Interviewer: The target is a Caldanaerobacter subterraneus protein annotated as "beta-lactamase class C and other penicillin binding proteins."

Target sequence: MKVDTIFDLASVTKVMGTTQAIMKLVYENRLKVADKVVEFIPEFGQNGKEDITISDLLTHTSGLPAWKPIYYHASNSKDSLKYICALHLEYKPGTNRKYSDIGFMVLGYVIEIITGKRLDVYLREEIYLPLGMKNTLFNPFKYLENPRDKVAATSWGNPYEYKMIKEKNVYQVEENINEWNKWRNYTLIGEANDGNCFYANEGIAGHAGLFSTVSDLAVLGQLMLNGAFL

Starting nanobody, numbered sequentially: QVQLVESGGGLVQAGGSLRLSCAASGITVSTIVMAWYRQDPGKQRALVARIYVRGRIFYDDSVKGRFTISRDNAKNTVHLQMNSLKPEDTAVYYCNAFDIAEYTDYWGQGTQVTVSS

This is the structural model for those sequences.
Amino acid sequence: MKVDTIFDLASVTKVMGTTQAIMKLVYENRLKVADKVVEFIPEFGQNGKEDITISDLLTHTSGLPAWKPIYYHASNSKDSLKYICALHLEYKPGTNRKYSDIGFMVLGYVIEIITGKRLDVYLREEIYLPLGMKNTLFNPFKYLENPRDKVAATSWGNPYEYKMIKEKNVYQVEENINEWNKWRNYTLIGEANDGNCFYANEGIAGHAGLFSTVSDLAVLGQLMLNGAFL
Amino acid sequence: QVQLVESGGGLVQAGGSLRLSCAASGITVSTIVMAWYRQDPGKQRALVARIYVRGRIFYDDSVKGRFTISRDNAKNTVHLQMNSLKPEDTAVYYCNAFDIAEYTDYWGQGTQVTVSS
């Protein structure tokens, strides 16, 4: 593995992508962390979600489920958003803390609403390319020349999510393993490992799916250590 | 089928006012995020003002206090009232609609605003 090898960042996407975008928008006075999500996405207010703030999503205190196999119900971002807007909360917002992928998917949609750009376009144009991070992106096979030479393999399919749905011992999910059959059965290269990102959000999501290199991550990490913003 | 048609641009003296209008068809402005962008010669489009579905408004700092975005739901129209115009406000102004439910944005053809000193 070379210093310039591109690999799937998985949940590091939350910090190196989505949180950076939110902080940039806050710096630009385009949102405040105390803003309610419904100010941007009115349909999100269903089923007790009216008062959930950007801060609640960032701090994992929204009451949203930690994880659900959204790809059973949606195959694109618009249908994923509709599904998420209809979810019921597991607890009252602000009364507990539970790490939530779904909360960061919502942050991804909020960024798109505010900026009028898809999340991958916004992050690349406004954060990564200005910093010289040429190998930090979503869907690397869509955008890179000769990506097979640059992108590391990750896993054979995603057996972890299959097991989570089958066994139901990590998350309380109602979906039946036998009622969905699009499981990847090959080595993943340049495809997001995360099923909700890949199957339900077209490879572009606020919780997972970013690809990068050690060199590029060091650039952004140094910026964060210095307290600088874009 | 979606069309955004801007009007109200033109030449104006510094300190003057213009009112831009964006007539929409194929969408309903009361359920869509509406915005005005402008493009200076040789630069990318920049957000000027935005009005969200529930009425939250954003203004770029360079126009805050001088420009006012508004929606007329009955006429399916969005306006930009531009007061105290400066030469640096000279640009092509674009109406924009972003429909998150359809994951689609729409643009008008643009209208030229020229502010002479």
């Amino acid at each position: 593995m070379k210093v310039d090898t591109i690999f799937d960042l998985a949940s590091v996407t939350k910090v190196m992508g989505t949180t950076q975008a939110i902080m940039k928008l806050v710096y630009e006075n385009r949102l405040k962390v105390a803003d309610k999500v419904v100010e941007f996405i009115p349909e999100f207010g269903q089923n007790g979600k009216e008062d959930i703030t950007i801060s609640d999503l960032l701090t994992h205190t929204s009451g949203l489920p930690a994880w659900k196999p959204i790809y059973y119900h949606a195959s694109n971002s618009k249908d994923s958003l509709k599904y998420i807007c209809a979810l019921h909360l597991e607890y009252k917002p602000g009364t507990n803390r539970k790490y939530s992928d779904i909360g960061f998917m919502v942050l991804g949609y909020v960024i798109e609403i505010i900026t009028g750009k898809r999340l991958d376009v916004y992050l690349r144009e406004e954060i990564y390319l200005p910093l010289g991070m040429k190998n930090t992106l979503f869907n690397p096979f869509k955008y890179l020349e000769n990506p097979r030479d640059k992108v590391a393999a990750t896993s054979w399919g995603n057996p972890y999510e299959y097991k989570m749905i089958k066994e139901k011992n990590v998350y309380q999910v109602e979906e039946n393993i036998n009622e969905w059959n699009k499981w990847r059965n090959y080595t993943l290269i340049g495809e997001a490992n995360d099923g909700n990102c890949f199957y339900a959000n077209e490879g572009i999501a606020g919780h997972a799916g970013l690809f990068s290199t050690v060199s590029d991550l060091a650039v952004l990490g140094q910026l964060m250590l210095n307290g600088a913003f874009l | 089928q979606v069309q955004l048609v801007e009007s109200g641009g033109g030449l104006v003296q510094a300190g003057g006012s213009l009112r831009l209008s964006c007539a929409a068809s194929g969408i309903t402005v009361s359920t869509i995020v509406m915005a005005w962008y402008r493009q200076d010669p040789g630069k990318q489009r920049a957000l000027v003002a935005r009005i969200y579905v529930r009425g939250r408004i954003f203004y770029d700092d360079s126009v805050k206090g001088r420009f006012t975005i508004s929606r007329d739901n009955a006429k399916n129209t969005v306006h930009l009232q531009m007061n105290s115009l400066k030469p640096e406000d000279t640009a092509v102004y674009y109406c924009n609609a972003f429909d998150i439910a359809e994951y689609t944005d729409y643009w008008g053809q643009g209208t030229q605003v020229t502010v002479s000193s």

Designer: All structures and outcomes here are computed predictions, not experimental measurements.

Interviewer: What happens when the binder takes R54I and A101V?

Designer: Predicted affinity falls sharply. In the starting binder, R54 in CDR2 rests against target V38 and forms a salt bridge with target E50, while A101 in CDR3 only grazes target K78. Isoleucine cannot keep that bridge, but the variant has no reliable pose, and neither replacement can be blamed alone. The start remains the working design.

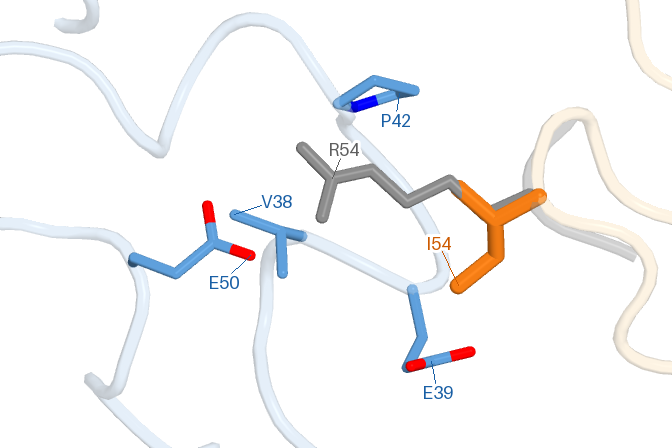
R54I laid onto the earlier pose, with the old side chain gray, the new one orange, and target V38, E39, P42 and E50 blue. Throughout, dashed lines are the polar contacts of just the one model drawn; the text goes by what most predictions agree on, which may be fewer bonds.

Interviewer: And R54E with A101P?

Designer: That also ranks far worse and is dropped. Glutamate would put a negative charge near target E50, and proline could distort CDR3. Both are only inferences, since the binder's placement is again uncertain.

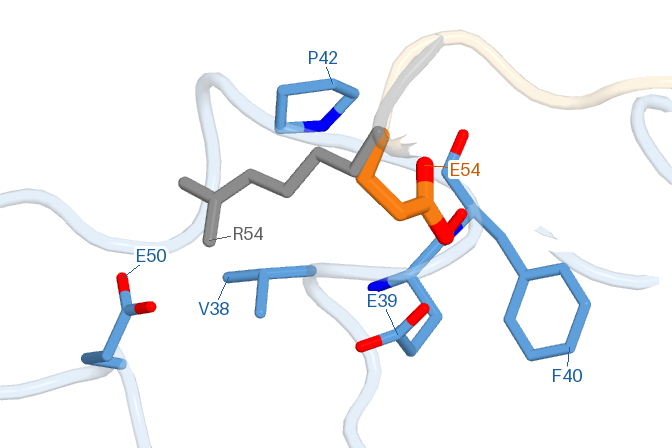
R54E laid onto the earlier pose, beside target V38, E39, F40, P42 and E50.

Interviewer: How does the round with R50L and Y103M go?

Designer: The pair is expected to hurt badly, so the start stays. Binder R50 hydrogen-bonds to the backbone of target I113 and I114, despite lying near the like-charged target R30. Binder Y103 nestles against target S77, K78, Y109, E112 and R118, and hydrogen-bonds to E112. The new side chains cannot donate those bonds, though no dependable pose shows what they do instead.

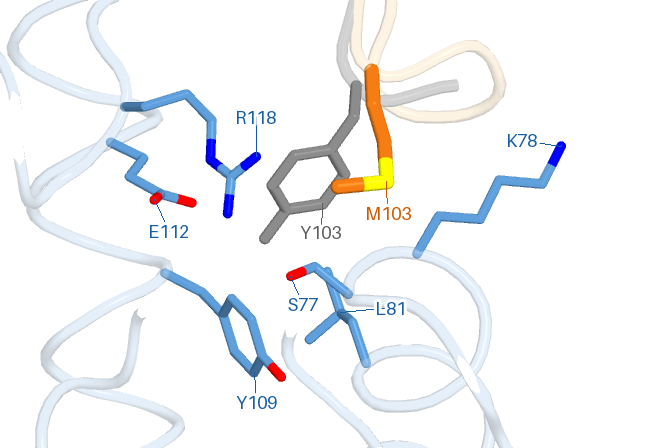
Y103M laid onto the earlier pose, among target S77, K78, L81, Y109, E112 and R118.

Interviewer: What about A101K alone?

Designer: Predicted affinity rises. Where alanine merely brushes target K78, lysine lies against target E43 and forms a salt bridge with it. Its length and positive charge plausibly recruit an acid that alanine, valine and proline cannot pair with. A101K enters the working design.

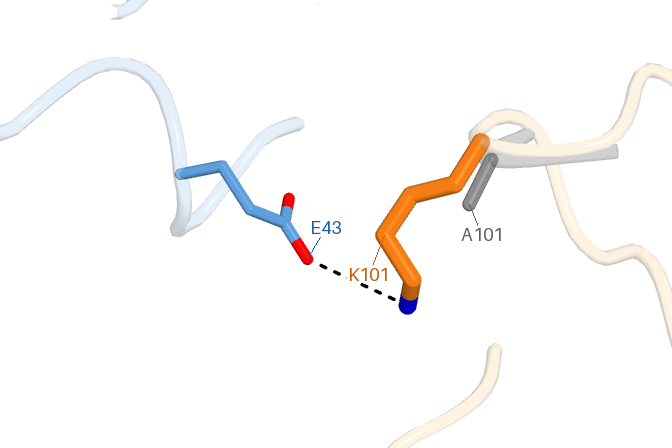
A101K with target E43.

Interviewer: What comes of adding Y52F and D105S?

Designer: The design ranks better, and both are carried forward. Binder Y52 touches target F40, whereas phenylalanine also reaches target I113 and I114, so shedding the hydroxyl may suit this hydrophobic patch. Binder D105 hardly meets target G116, and serine makes no lasting contact. The new packing is a tempting explanation, but this round does not separate the two replacements.

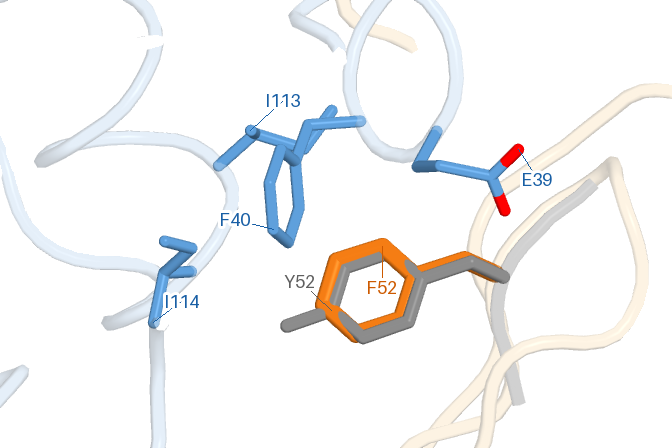
Y52F beside target E39, F40, I113 and I114.

Interviewer: How does R54L compare with that working design?

Designer: It ranks about level, so arginine stays. Leucine gives up target V38 and the bridge to target E50, but keeps the contact arginine now makes with target P42. Meanwhile, binder R56 gains a salt bridge to target E39. The retained packing and the new bridge may offset the losses.

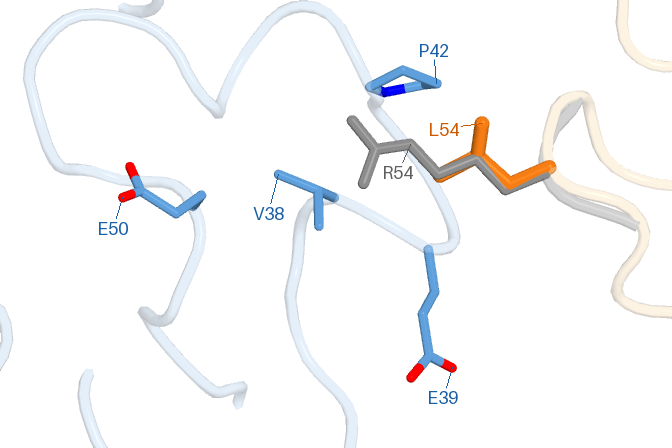
R54L near target V38, E39, P42 and E50.

Interviewer: What do R50Y and Y103H do together?

Designer: They lower predicted affinity steeply, and neither is kept. Tyrosine at binder position 50 removes the like-charge pairing with target R30 and bonds to the backbone of target I114 and T115. Histidine at 103 hydrogen-bonds to target S77, E112 and R118, but loses the packing against S77, K78 and Y109. Elsewhere, some contacts appear and others vanish, including binder K101's packing against target E43. Perhaps extra hydrogen bonds cannot repay the disturbed packing, though either replacement could be responsible.

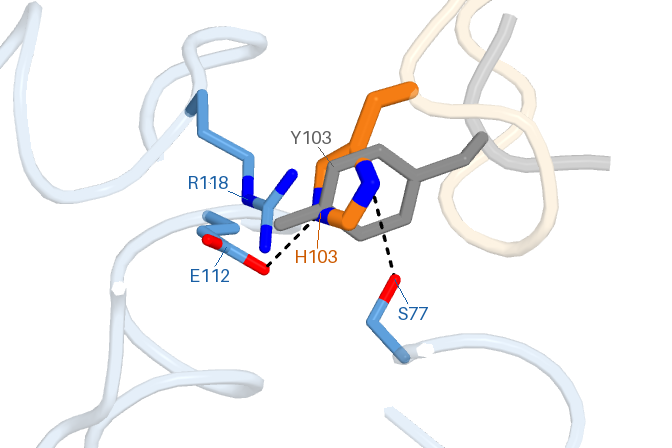
Y103H with target S77, E112 and R118, the old binder laid onto the new pose.

Interviewer: And F58Y with F98Y?

Designer: Predicted affinity is essentially unchanged, and the working design stays as it is. Binder residue 58 still leans on target R30, and residue 98 on target I113. Neither added hydroxyl finds a hydrogen bond to the target.

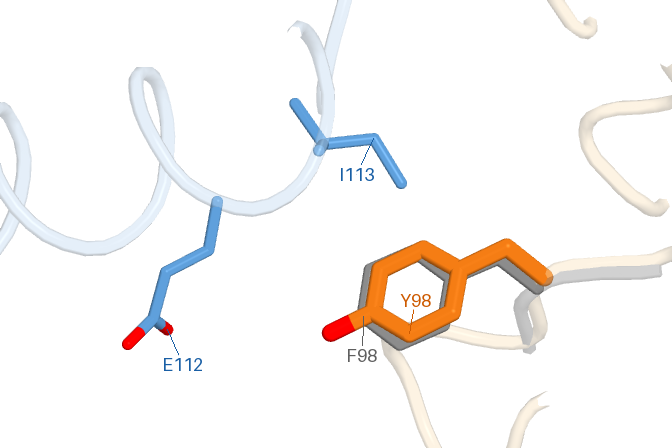
F98Y beside target E112 and I113.

Interviewer: Suppose F58Y comes with F52L instead?

Designer: That combination is expected to help, and both join the working design. Binder L52 keeps target F40 but releases I113 and I114. Binder Y58 still rests on target R30, and now also bonds to its backbone and touches target I114. Among other shifts, binder R56 gains a bridge to target E39, while binder F98 leaves target I113. Since Y58 makes no such bond alongside F52, the smaller leucine may let it settle differently, but F52L is never tested alone.

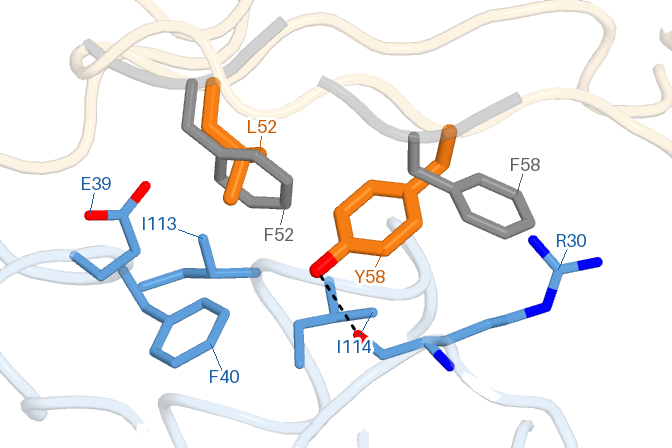
F52L and F58Y with target R30, E39, F40, I113 and I114.

Interviewer: Where do L52V and R56L land?

Designer: Far below the working design, so both are discarded. Before the change, binder R56 bridges to target D35 and E39 and shares target F40 with binder L52. Leucine cannot make those bridges, and the shorter valine may fall short of F40. The variant cannot be placed with confidence, so this remains conjecture.

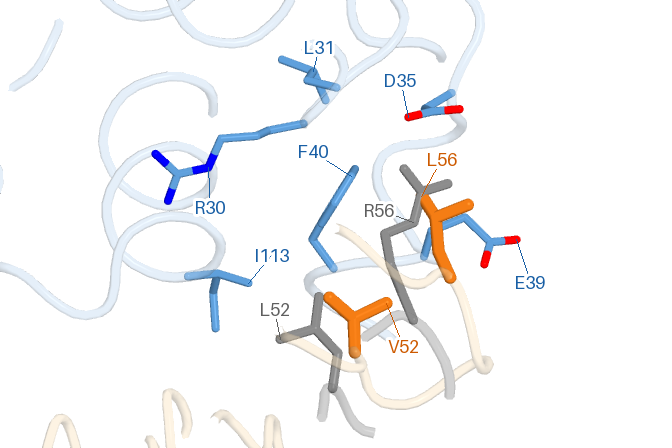
R56L and L52V with target R30, L31, D35, E39, F40 and I113.

Interviewer: What is the effect of Y58W?

Designer: It ranks worse, and tyrosine stays. Tryptophan still lies against target R30, but loses the backbone bond there and the contact with target I114. Binder R56 also loses its bridge to target E39. Some hydrophobic contacts return elsewhere, yet the larger ring apparently cannot stand in for a well-placed hydroxyl.

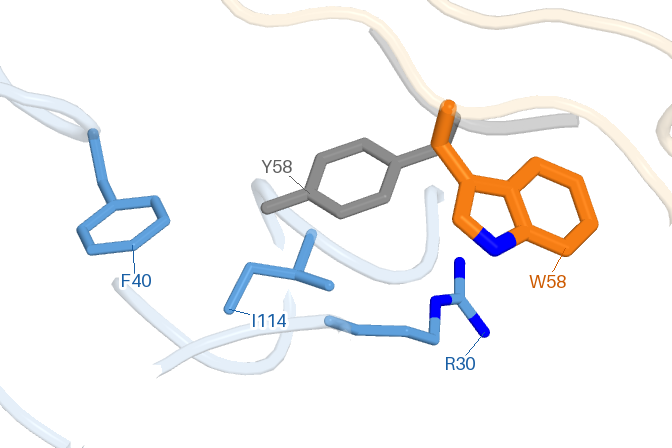
Y58W near target R30, F40 and I114.

Interviewer: How about R54G with I100T?

Designer: Predicted affinity falls a long way, and the pair is set aside. In the working design, binder R54 runs along target V38, E39 and P42 and bridges to E50, whereas glycine only skims E39. Threonine at binder position 100 keeps target I113 and adds a hydrogen bond to target E43, but binder K101 trades its salt bridge there for a backbone hydrogen bond. Binder Y58 also loses its bond to target R30.

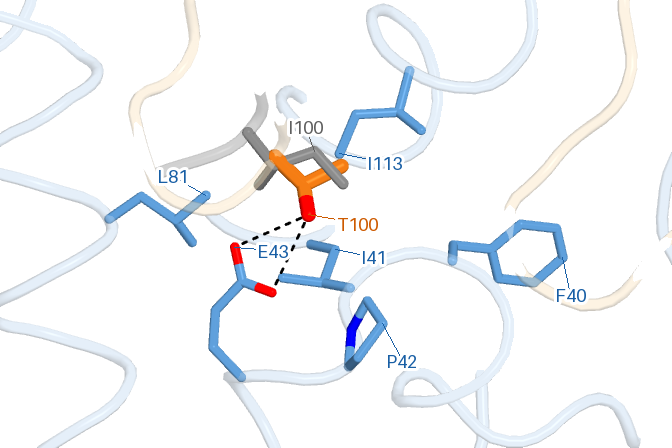
I100T among target F40, I41, P42, E43, L81 and I113.

Interviewer: And R54G by itself?

Designer: It too ranks far worse and is not kept, so this replacement can do heavy damage without I100T. Glycine holds no stable contact with the target, giving up both arginine's packing and its bridge. It may also loosen CDR2.

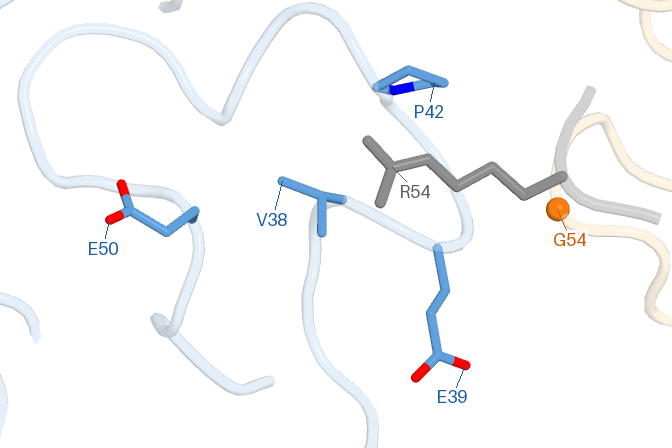
R54G with target V38, E39, P42 and E50.

Interviewer: What does R54N give?

Designer: A large fall in predicted affinity, so arginine remains. Asparagine touches target E39 and bonds to its backbone, but misses V38, P42 and E50. Binder V53 also leaves target P42, and binder R56 leaves target F40. Given that leucine is tolerated, albeit in an earlier working design, nonpolar reach toward P42 may matter more here than charge alone.

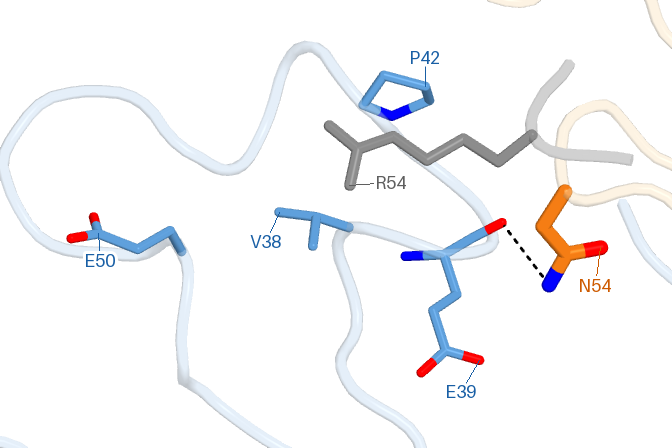
R54N beside target V38, E39, P42 and E50.

Interviewer: Which design comes out best overall?

Designer: The one carrying Y52L, F58Y, A101K and D105S relative to the start. It ranks far better than the starting nanobody, and its interface is predicted with confidence.

Its sequence: QVQLVESGGGLVQAGGSLRLSCAASGITVSTIVMAWYRQDPGKQRALVARILVRGRIYYDDSVKGRFTISRDNAKNTVHLQMNSLKPEDTAVYYCNAFDIKEYTSYWGQGTQVTVSS

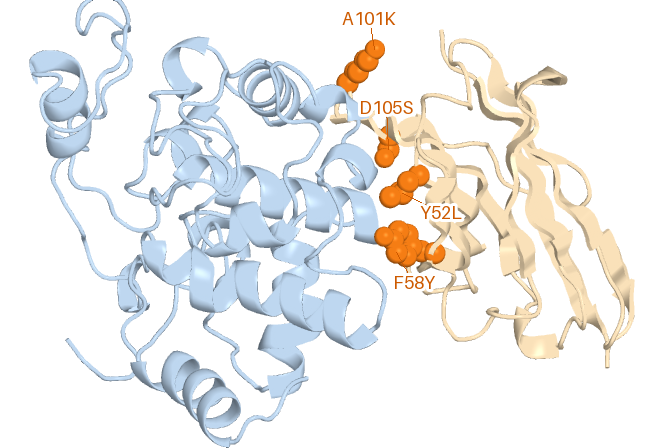
The final complex, with the target pale blue, the binder pale orange, and side chains that differ from the start as orange spheres.

Interviewer: So what does this target want from a binder?

Designer: The predictions favor long, positive side chains facing its acids: binder R54 at target E50, R56 at D35 and E39, and K101 at E43. Binder E102 supplies the opposite pairing with target K78.

They also favor hydrophobic packing, with binder L52 on target F40, V53 on P42 and I100 on I113. Two binder tyrosines combine packing with a hydrogen bond: Y58 covers target R30 and I114 and bonds to R30's backbone, while Y103 covers target S77, K78, L81 and Y109 and bonds to E112. Binder R50 holds the backbone of target I113.

On the binder, the predictions argue against glycine or asparagine at 54 and tryptophan at 58. Replacing R50, R56 or Y103 also looks risky, although that evidence comes only from paired replacements.